The target is an SCP2 domain-containing protein from Bacillales, and the sequence used here may be just one domain of it. The binding site is mostly helical, with aromatic and aliphatic side chains bordered by polar groups and arginines.

Target sequence: MNHELFSVEWVEQVEKEMKKGPSLERKNSVEPNYWNWIENCKKNLNIKLALVMKNDDGQNDRYAYFNIKEGEVVNGYIGTFEERGSADVVLSGTKADWIEVIEGPRNLTQNMMYRKIKLAQGNIHFFFRNIYYFVELLRCGLRVPIQEKLTSS

Starting design, a 64-residue minibinder: SEDDYLAEEALDEFLELIVEYYNSKDAGGDKESLDKLREKLREFVEKNGNPAFKEIAKKILEDP

Co-folded model of the target and the binder:
């Protein structure tokens, strides 16, 4: 089932994929210290993560929030602009940017290097101290089929 | 696409250096060991020339 990007249905599926975590195949293909570092990050990771899809007209931005306790996703939901003050990490991009992350050749961190996905709120030390956790969380969560298509270059 | 390949490989190395730095810092690494990791990170950034690497590394090294 393909859902509209940043819809309620989309965030519910993202939550499911985040809870599922990496496939056994991926776990076996990456050296164990990567996973050990991620497990260590989880021990004290009690945060709210926000993903923001910004609209070109500056109106009707969409906010997906994920509550995380001890590194495990508790729930995901579509929330309001006002709630962003409670988020520990806010990653922001346009609709096209998120489509690129989901369906394009570049991963989340590459898209941040090209200044498409931004750390809009959050302590940079906290984010990068836990970078493998965030990269892996979103690699899993953003495997959700969407209705939108990547515009050809 | 060559830029994408180089950025991906360089990004992996950059993140490994950052993780190594924070791992040492969290474990109470001595000043000499932390200074070596800081210098590795600075040298990587200077060699690679990407402005985003420079900006991120500067912020990471400015704050405890």
């Amino acid at each position: 089932m393909n859902h509209e990007l940043f819809s309620v249905e989309w965030v519910e599926q993202v939550e499911k994929e985040m809870k599922k975590g990496p496939s056994l195949e991926r776990k076996n293909s990456v050296e164990p210290n990567y996973w050990n570092w991620i497990e260590n990050c989880k021990k004290n990771l009690n945060i709210k993560l926000a993903l923001v899809m910004k609209n070109d007209d500056g109106q009707n931005d969409r906010y997906a929030y994920f509550n995380i306790k001890e590194g495990e996703v508790v729930n995901g939901y579509i929330g309001t602009f006002e709630e962003r003050g409670s988020a520990d990490v806010v990653l922001s991009g346009t609709k096209a940017d998120w489509i690129e992350v989901i369906e394009g050749p570049r991963n989340l961190t590459q898209n941040m290097m090209y200044r498409k996905i931004k750390l809009a709120q959050g302590n940079i030390h906290f984010f990068f101290r836990n970078i493998y956790y965030f990269v892996e969380l979103l690699r899993c969560g953003l495997r959700v089929p969407i209705q939108e298509k990547l515009t050809s270059s | 696409s060559e830029d994408d390949y180089l950025a991906e490989e360089a990004l992996d190395e950059f993140l490994e250096l950052i993780v190594e730095y924070y791992n040492s810092k969290d474990a109470g690494g001595d000043k000499e060991s932390l200074d070596k990791l800081r210098e590795k990170l600075r040298e990587f950034v200077e060699k690679n020339g990407n402005p985003a690497f420079k900006e991120i590394a500067k912020k990471i090294l400015e704050d405890p």

All structures and binding effects described here come from computational prediction, and none has been measured.

At the start, the binder's first helix lays L11, L15, I18, V19 and Y22 along target T109, Q110, M113, F128, I131, Y132 and W37. Binder D4 and D26 form salt bridges with target R106 and R129. From the third helix, I56 and I60 reach target F128, and K59 rests on I124. Each candidate is compared with the working design, the best one so far.

The first candidate carries F53M and I56T, and the modelled interaction gets stronger. In the third helix, F53 has no consistent contact, whereas the flexible methionine settles against target M113. The smaller T56 still meets target F128. Binder N50 gains a hydrogen bond to the M113 backbone and A52 reaches target R115, although D63 leaves H125. A closer fit around M113 may explain the gain, and the swaps are kept as a pair.

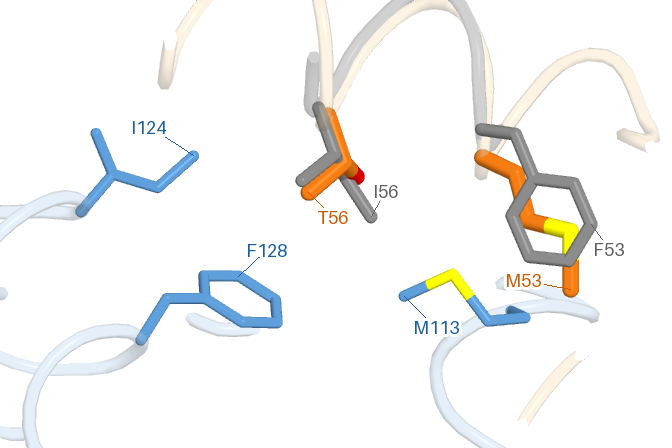
I56T and F53M beside target M113, I124 and F128, with old side chains in gray, new ones in orange and target residues in blue. Throughout, dashed lines are the polar contacts of just the one model drawn; the text goes by what most predictions agree on, which may be fewer bonds.

E8Q, D26Q and A52L together are predicted to destabilize the complex greatly. Q8 gains a hydrogen bond to target Q110, and L52 touches target M113 and R115 as alanine does. Neutral Q26, however, gives up the salt bridge to target R129. That lost charge pair is a plausible cause, though the bulkier leucine may contribute. The working design stays as it is.

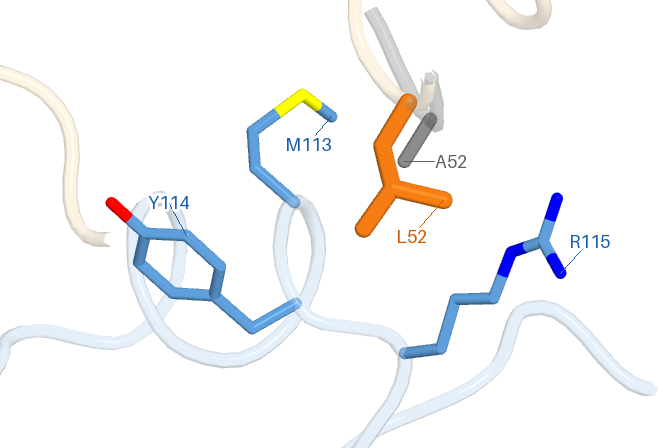
A52L with target M113, Y114 and R115.

With L11H, M53I and K59R, the modelled interaction becomes much weaker. H11 adds hydrogen bonds to target T109, and R59 stays on target I124. But the branched I53 only grazes target M113, and binder N50 loses its backbone hydrogen bond there. The new polar contacts may not repay a looser fit and a partly buried histidine. None of these swaps is kept.

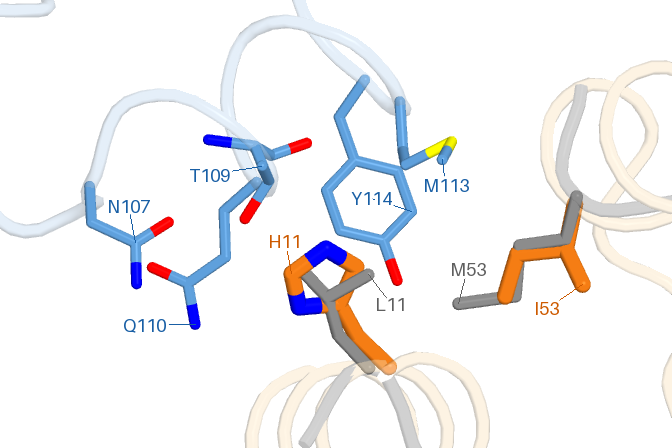
L11H and M53I near target N107, T109, Q110, M113 and Y114.

D26K, I60F and E62G come next and are predicted to destabilize the complex severely. The binder cannot be placed reliably, so there are no new contacts to read. Lysine would put a positive charge where D26 pairs with target R129, and phenylalanine might crowd target F128. Glycine replaces a loop glutamate that hardly reaches target H125. The candidate is dropped.

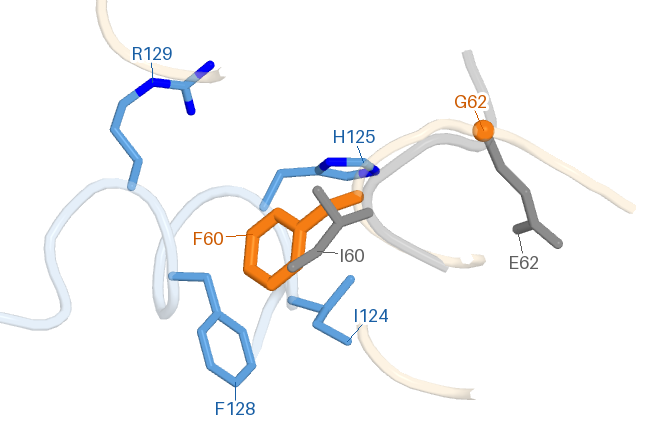
I60F and E62G laid onto the earlier design's pose, with target I124, H125, F128 and R129.

Combining D4R, L11I and L15I in the first helix makes the modelled interaction stronger. I11 trades target T109 for M113 and Y114 while holding Q110, and I15 adds F128 to its contacts with T109, I131 and Y132. D4 by now only brushes target R106, and R4 only brushes Y114. Meanwhile binder E8 forms a salt bridge with R106 and leans on Y114, and D12 hydrogen-bonds to Q110. The isoleucines may seat the helix better, but no swap is tested alone. All three enter the working design.

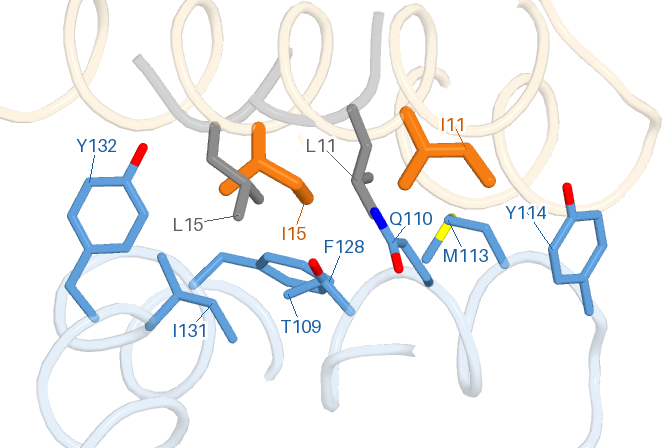
L15I and L11I among target T109, Q110, M113, Y114, F128, I131 and Y132.

A7K with A52S leaves the modelled interaction about the same. Lysine, like alanine, scarcely touches target Y114. S52 remains against target M113 and R115 and adds a hydrogen bond to the M113 backbone, perhaps with little advantage over bonding to water. Neither swap is adopted.

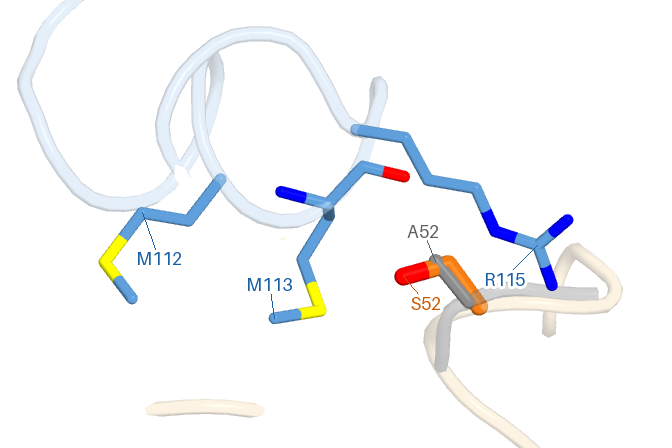
A52S beside target M112, M113 and R115.

F14L, N23H and A52R are predicted to destabilize the complex. L14 loses the phenylalanine's contact with target M113, while H23 makes fuller contact with target W37. R52 hydrogen-bonds to the target M112 backbone but brings a positive charge close to R115, and binder E55 loses its salt bridge to that arginine. Repulsion and lost packing could both matter, and the working design stands.

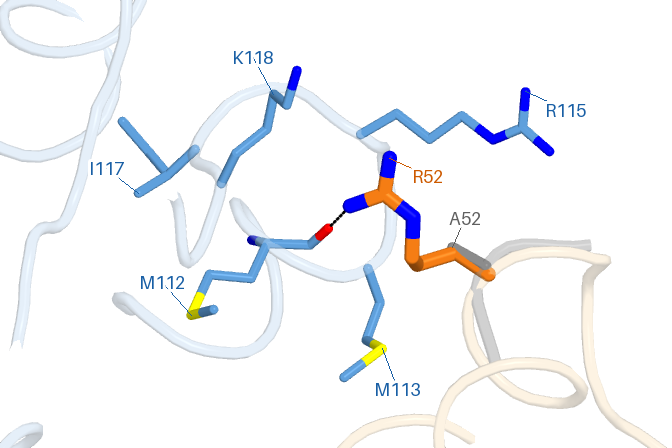
A52R near target M112, M113, R115, I117 and K118.

The modelled interaction is far weaker with R4E, I15A and K59E, and no dependable bound arrangement emerges. Alanine is probably too short to fill the space that I15 occupies among target T109, F128, I131 and Y132. The accompanying charge reversals, near target Y114 and I124, prevent pinning the loss on it alone. The candidate is discarded.

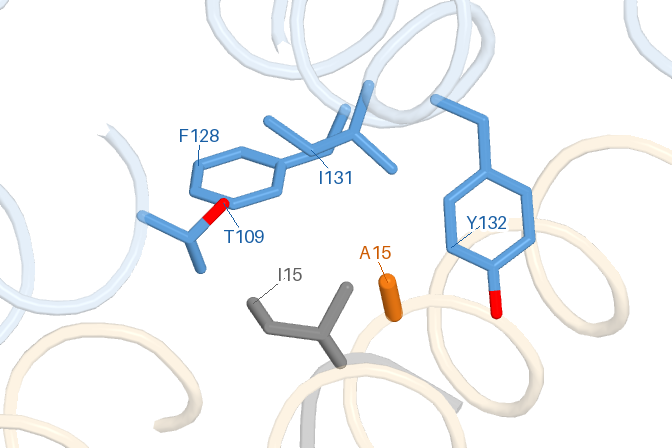
I15A with target T109, F128, I131 and Y132.

V19L, Y22Q and D63H bring a large predicted destabilization. L19 still lies on target W37 and Y132, and H63 remains marginal at H125. Q22 hydrogen-bonds to the H125 backbone but lacks the ring with which tyrosine covers target H125, F128 and R129. Further along the helix, binder E8 and D12 lose contacts with target R106, Y114 and Q110 as Y5 and L6 move onto Y114. This suggests a shifted helix, possibly for want of its aromatic anchor. Nothing is carried forward.

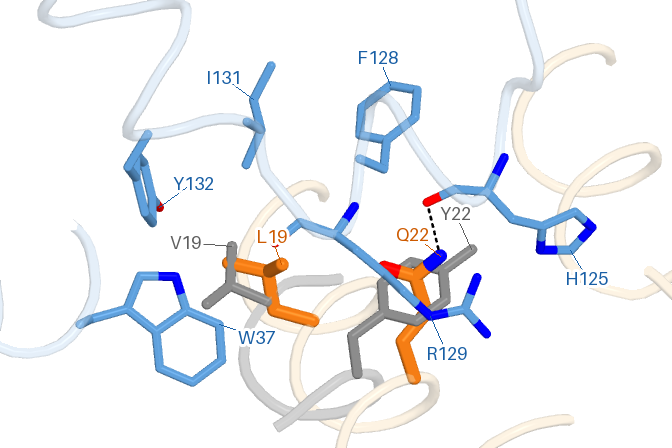
Y22Q and V19L with target W37, H125, F128, R129, I131 and Y132.

For A7V and V19I, predicted stability is essentially unchanged. V7 reaches target Y114 more fully than alanine. I19 adds target I131 to W37 and Y132, but binder I15 loses I131, so packing seems partly just redistributed. The working design is retained.

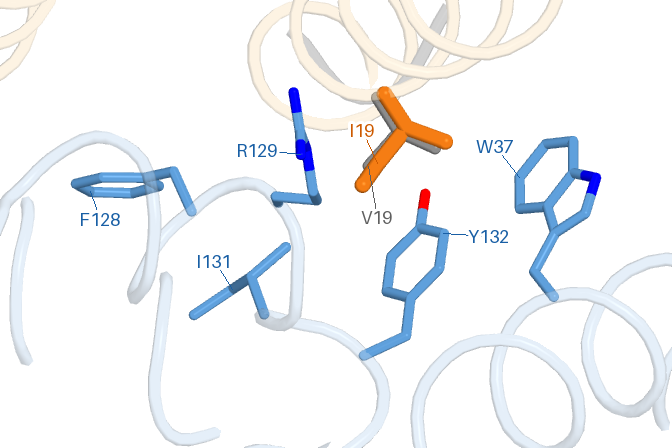
V19I beside target W37, F128, R129, I131 and Y132.

D12N, N23Q and E55H make little difference to the modelled interaction. N12 lacks the aspartate's hydrogen bonds to target N107 and Q110, and H55 lacks the salt bridge to target R115. Q23 and binder D26 gain contact with target W37. Either that compensates or these polar links contribute little. The swaps are set aside.

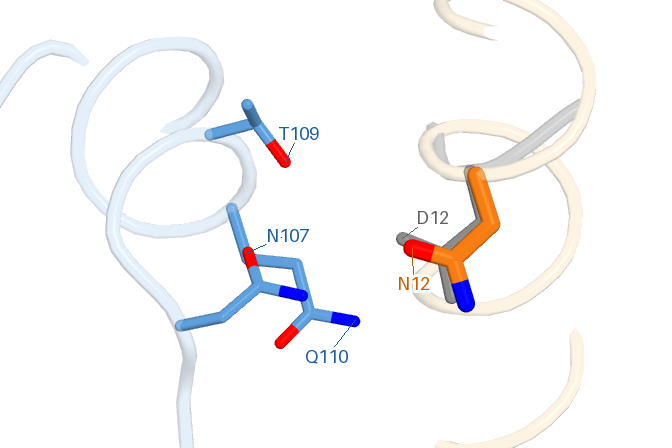
D12N near target N107, T109 and Q110.

Together, E8D, A52T and P64E are predicted to stabilize the complex. The shorter D8 keeps the salt bridge to target R106 and adds hydrogen bonding to Y114. T52 holds its place on target M113 and R115 and hydrogen-bonds to R115. At the binder's C-terminus, where proline has no lasting contact, E64 lies on target H125 and pairs with R129. Binder A7 and T56 also close in on Y114 and M113, respectively. Each swap offers a plausible benefit, and all join the working design.

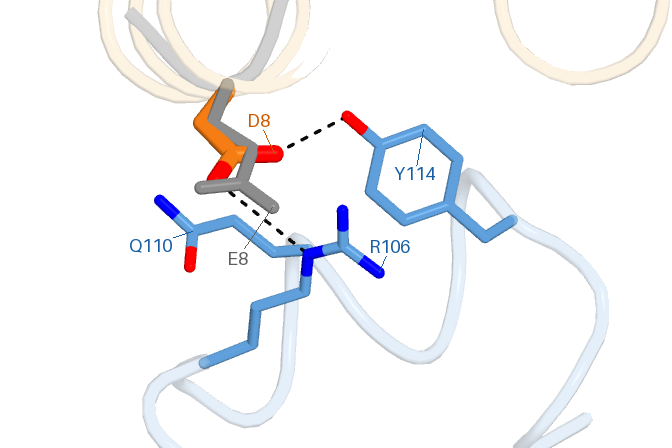
E8D with target R106, Q110 and Y114.

Under R4V, D26Y and E64I, the modelled interaction gets weaker. V4 removes a like charge near target R106 but also most of the contact there. Y26 lies against target R129 without a salt bridge, and I64 disengages from H125 and R129. Stripping R129 of its acidic partners is the likeliest explanation. The candidate is not taken up.

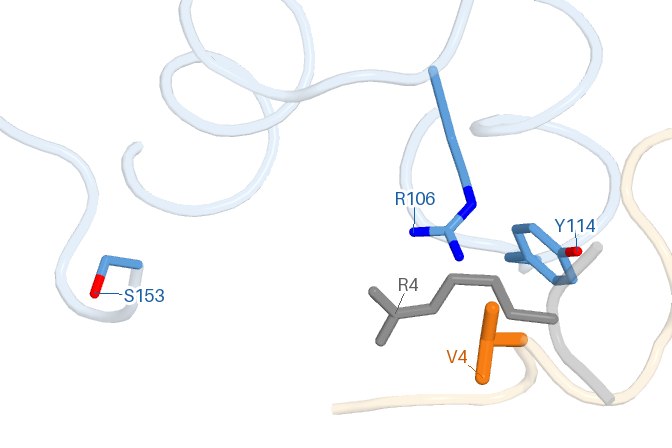
R4V with target R106, Y114 and S153.

F14M, E16H and E62Q have no clear effect on predicted stability. M14 preserves the contact with target M113, so a ring does not seem essential there. Position 16 only skims target Y132 either way, and Q62 loses a faint contact with target H125. The working design is unchanged.

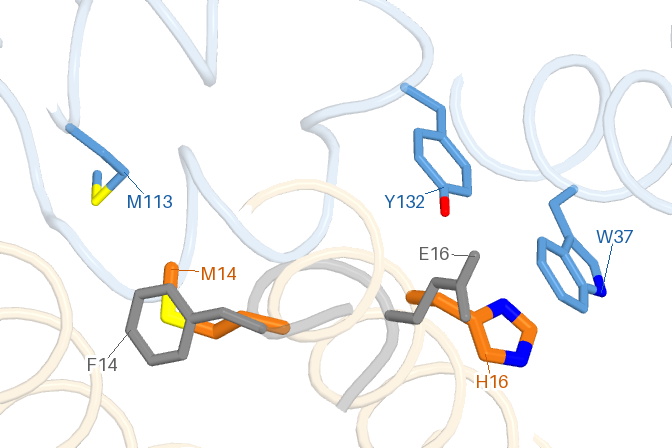
F14M and E16H with target W37, M113 and Y132.

Pairing A7K with I60V keeps the modelled interaction roughly level. K7 loosens the contact with target Y114. The shorter V60 leaves target I124 and barely reaches F128, from which binder I15 also withdraws. These contact losses do not show in the outcome, and neither swap is kept.

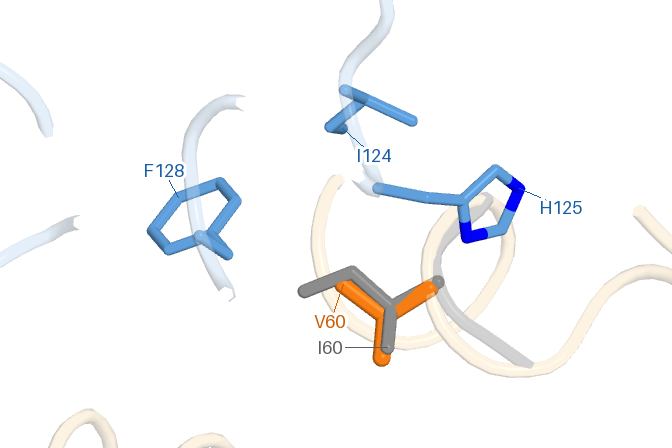
I60V beside target I124, H125 and F128.

E16H, I60V and E62Q are likewise predicted to be about neutral. Here V60 holds target F128 but not I124, and binder A7 slips off target Y114. H16 and Q62 stay at the fringe, near target Y132 and H125, which may be why their charges matter little. The working design remains.

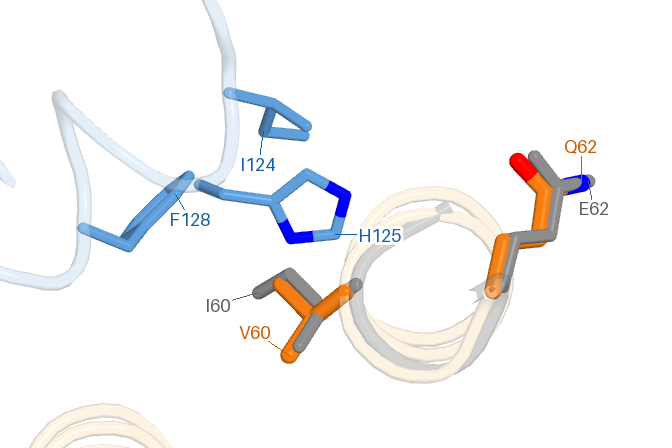
I60V and E62Q with target I124, H125 and F128.

With E13Q and I60V, the modelled interaction again hardly changes. Position 13 has no regular target contact before or after. V60 only grazes target H125 and F128, and binder I15 loses F128. Valine thus appears tolerated at 60 but offers no gain, and the swaps are left out.

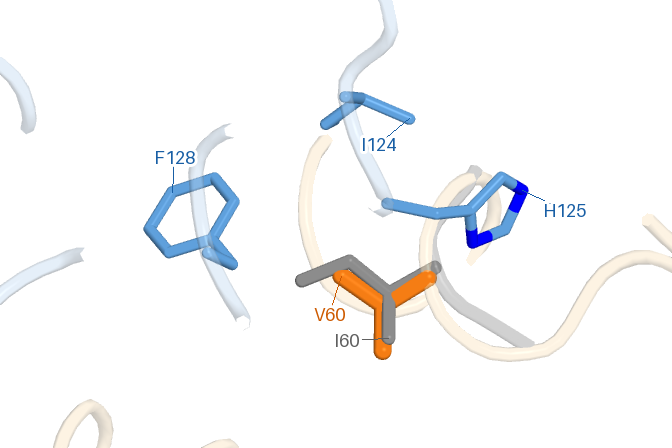
I60V near target I124, H125 and F128.

The best design overall carries D4R, E8D, L11I, L15I, A52T, F53M, I56T and P64E. Its modelled interaction is far stronger than that of the start, and its interface is predicted with confidence.

Final sequence: SEDRYLADEAIDEFIELIVEYYNSKDAGGDKESLDKLREKLREFVEKNGNPTMKETAKKILEDE

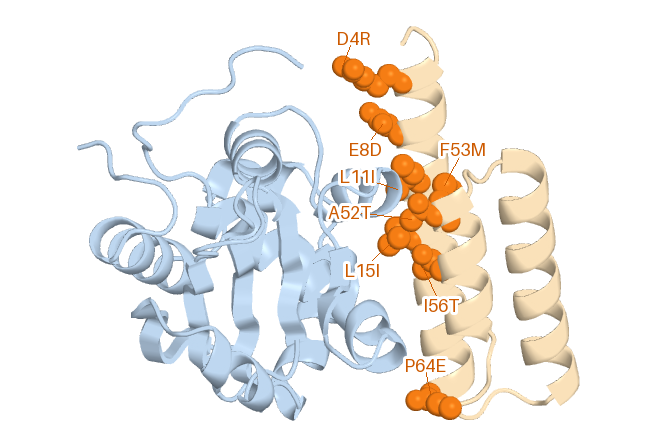
The whole final complex, with the target pale blue, the binder pale orange and side chains that differ from the start as orange spheres.

For this target, the predictions favor a hydrophobic stripe on the binder's first helix: isoleucine at 11 and 15, valine or isoleucine at 19, and tyrosine at 22. Along with I18, it covers the surface from target M113 across F128 to W37. Target M113 is further enclosed by phenylalanine or methionine at 14, methionine at 53 and threonine at 56. A small residue suits 52, and isoleucine or valine serves at 60.

Around this core, the predictions favor acids facing target arginines, with D8 at R106 and D26 and E64 at R129. Binder positions 7, 13, 16 and 62 appear permissive, and the polar contacts of 12 and 55 seem replaceable. Since the swaps are all tested in groups, the cautions are inferences: avoid removing the acid at 26, shrinking 15, losing the ring at 22, putting histidine at 11, or placing a bulky or positive side chain at 52 beside target R115.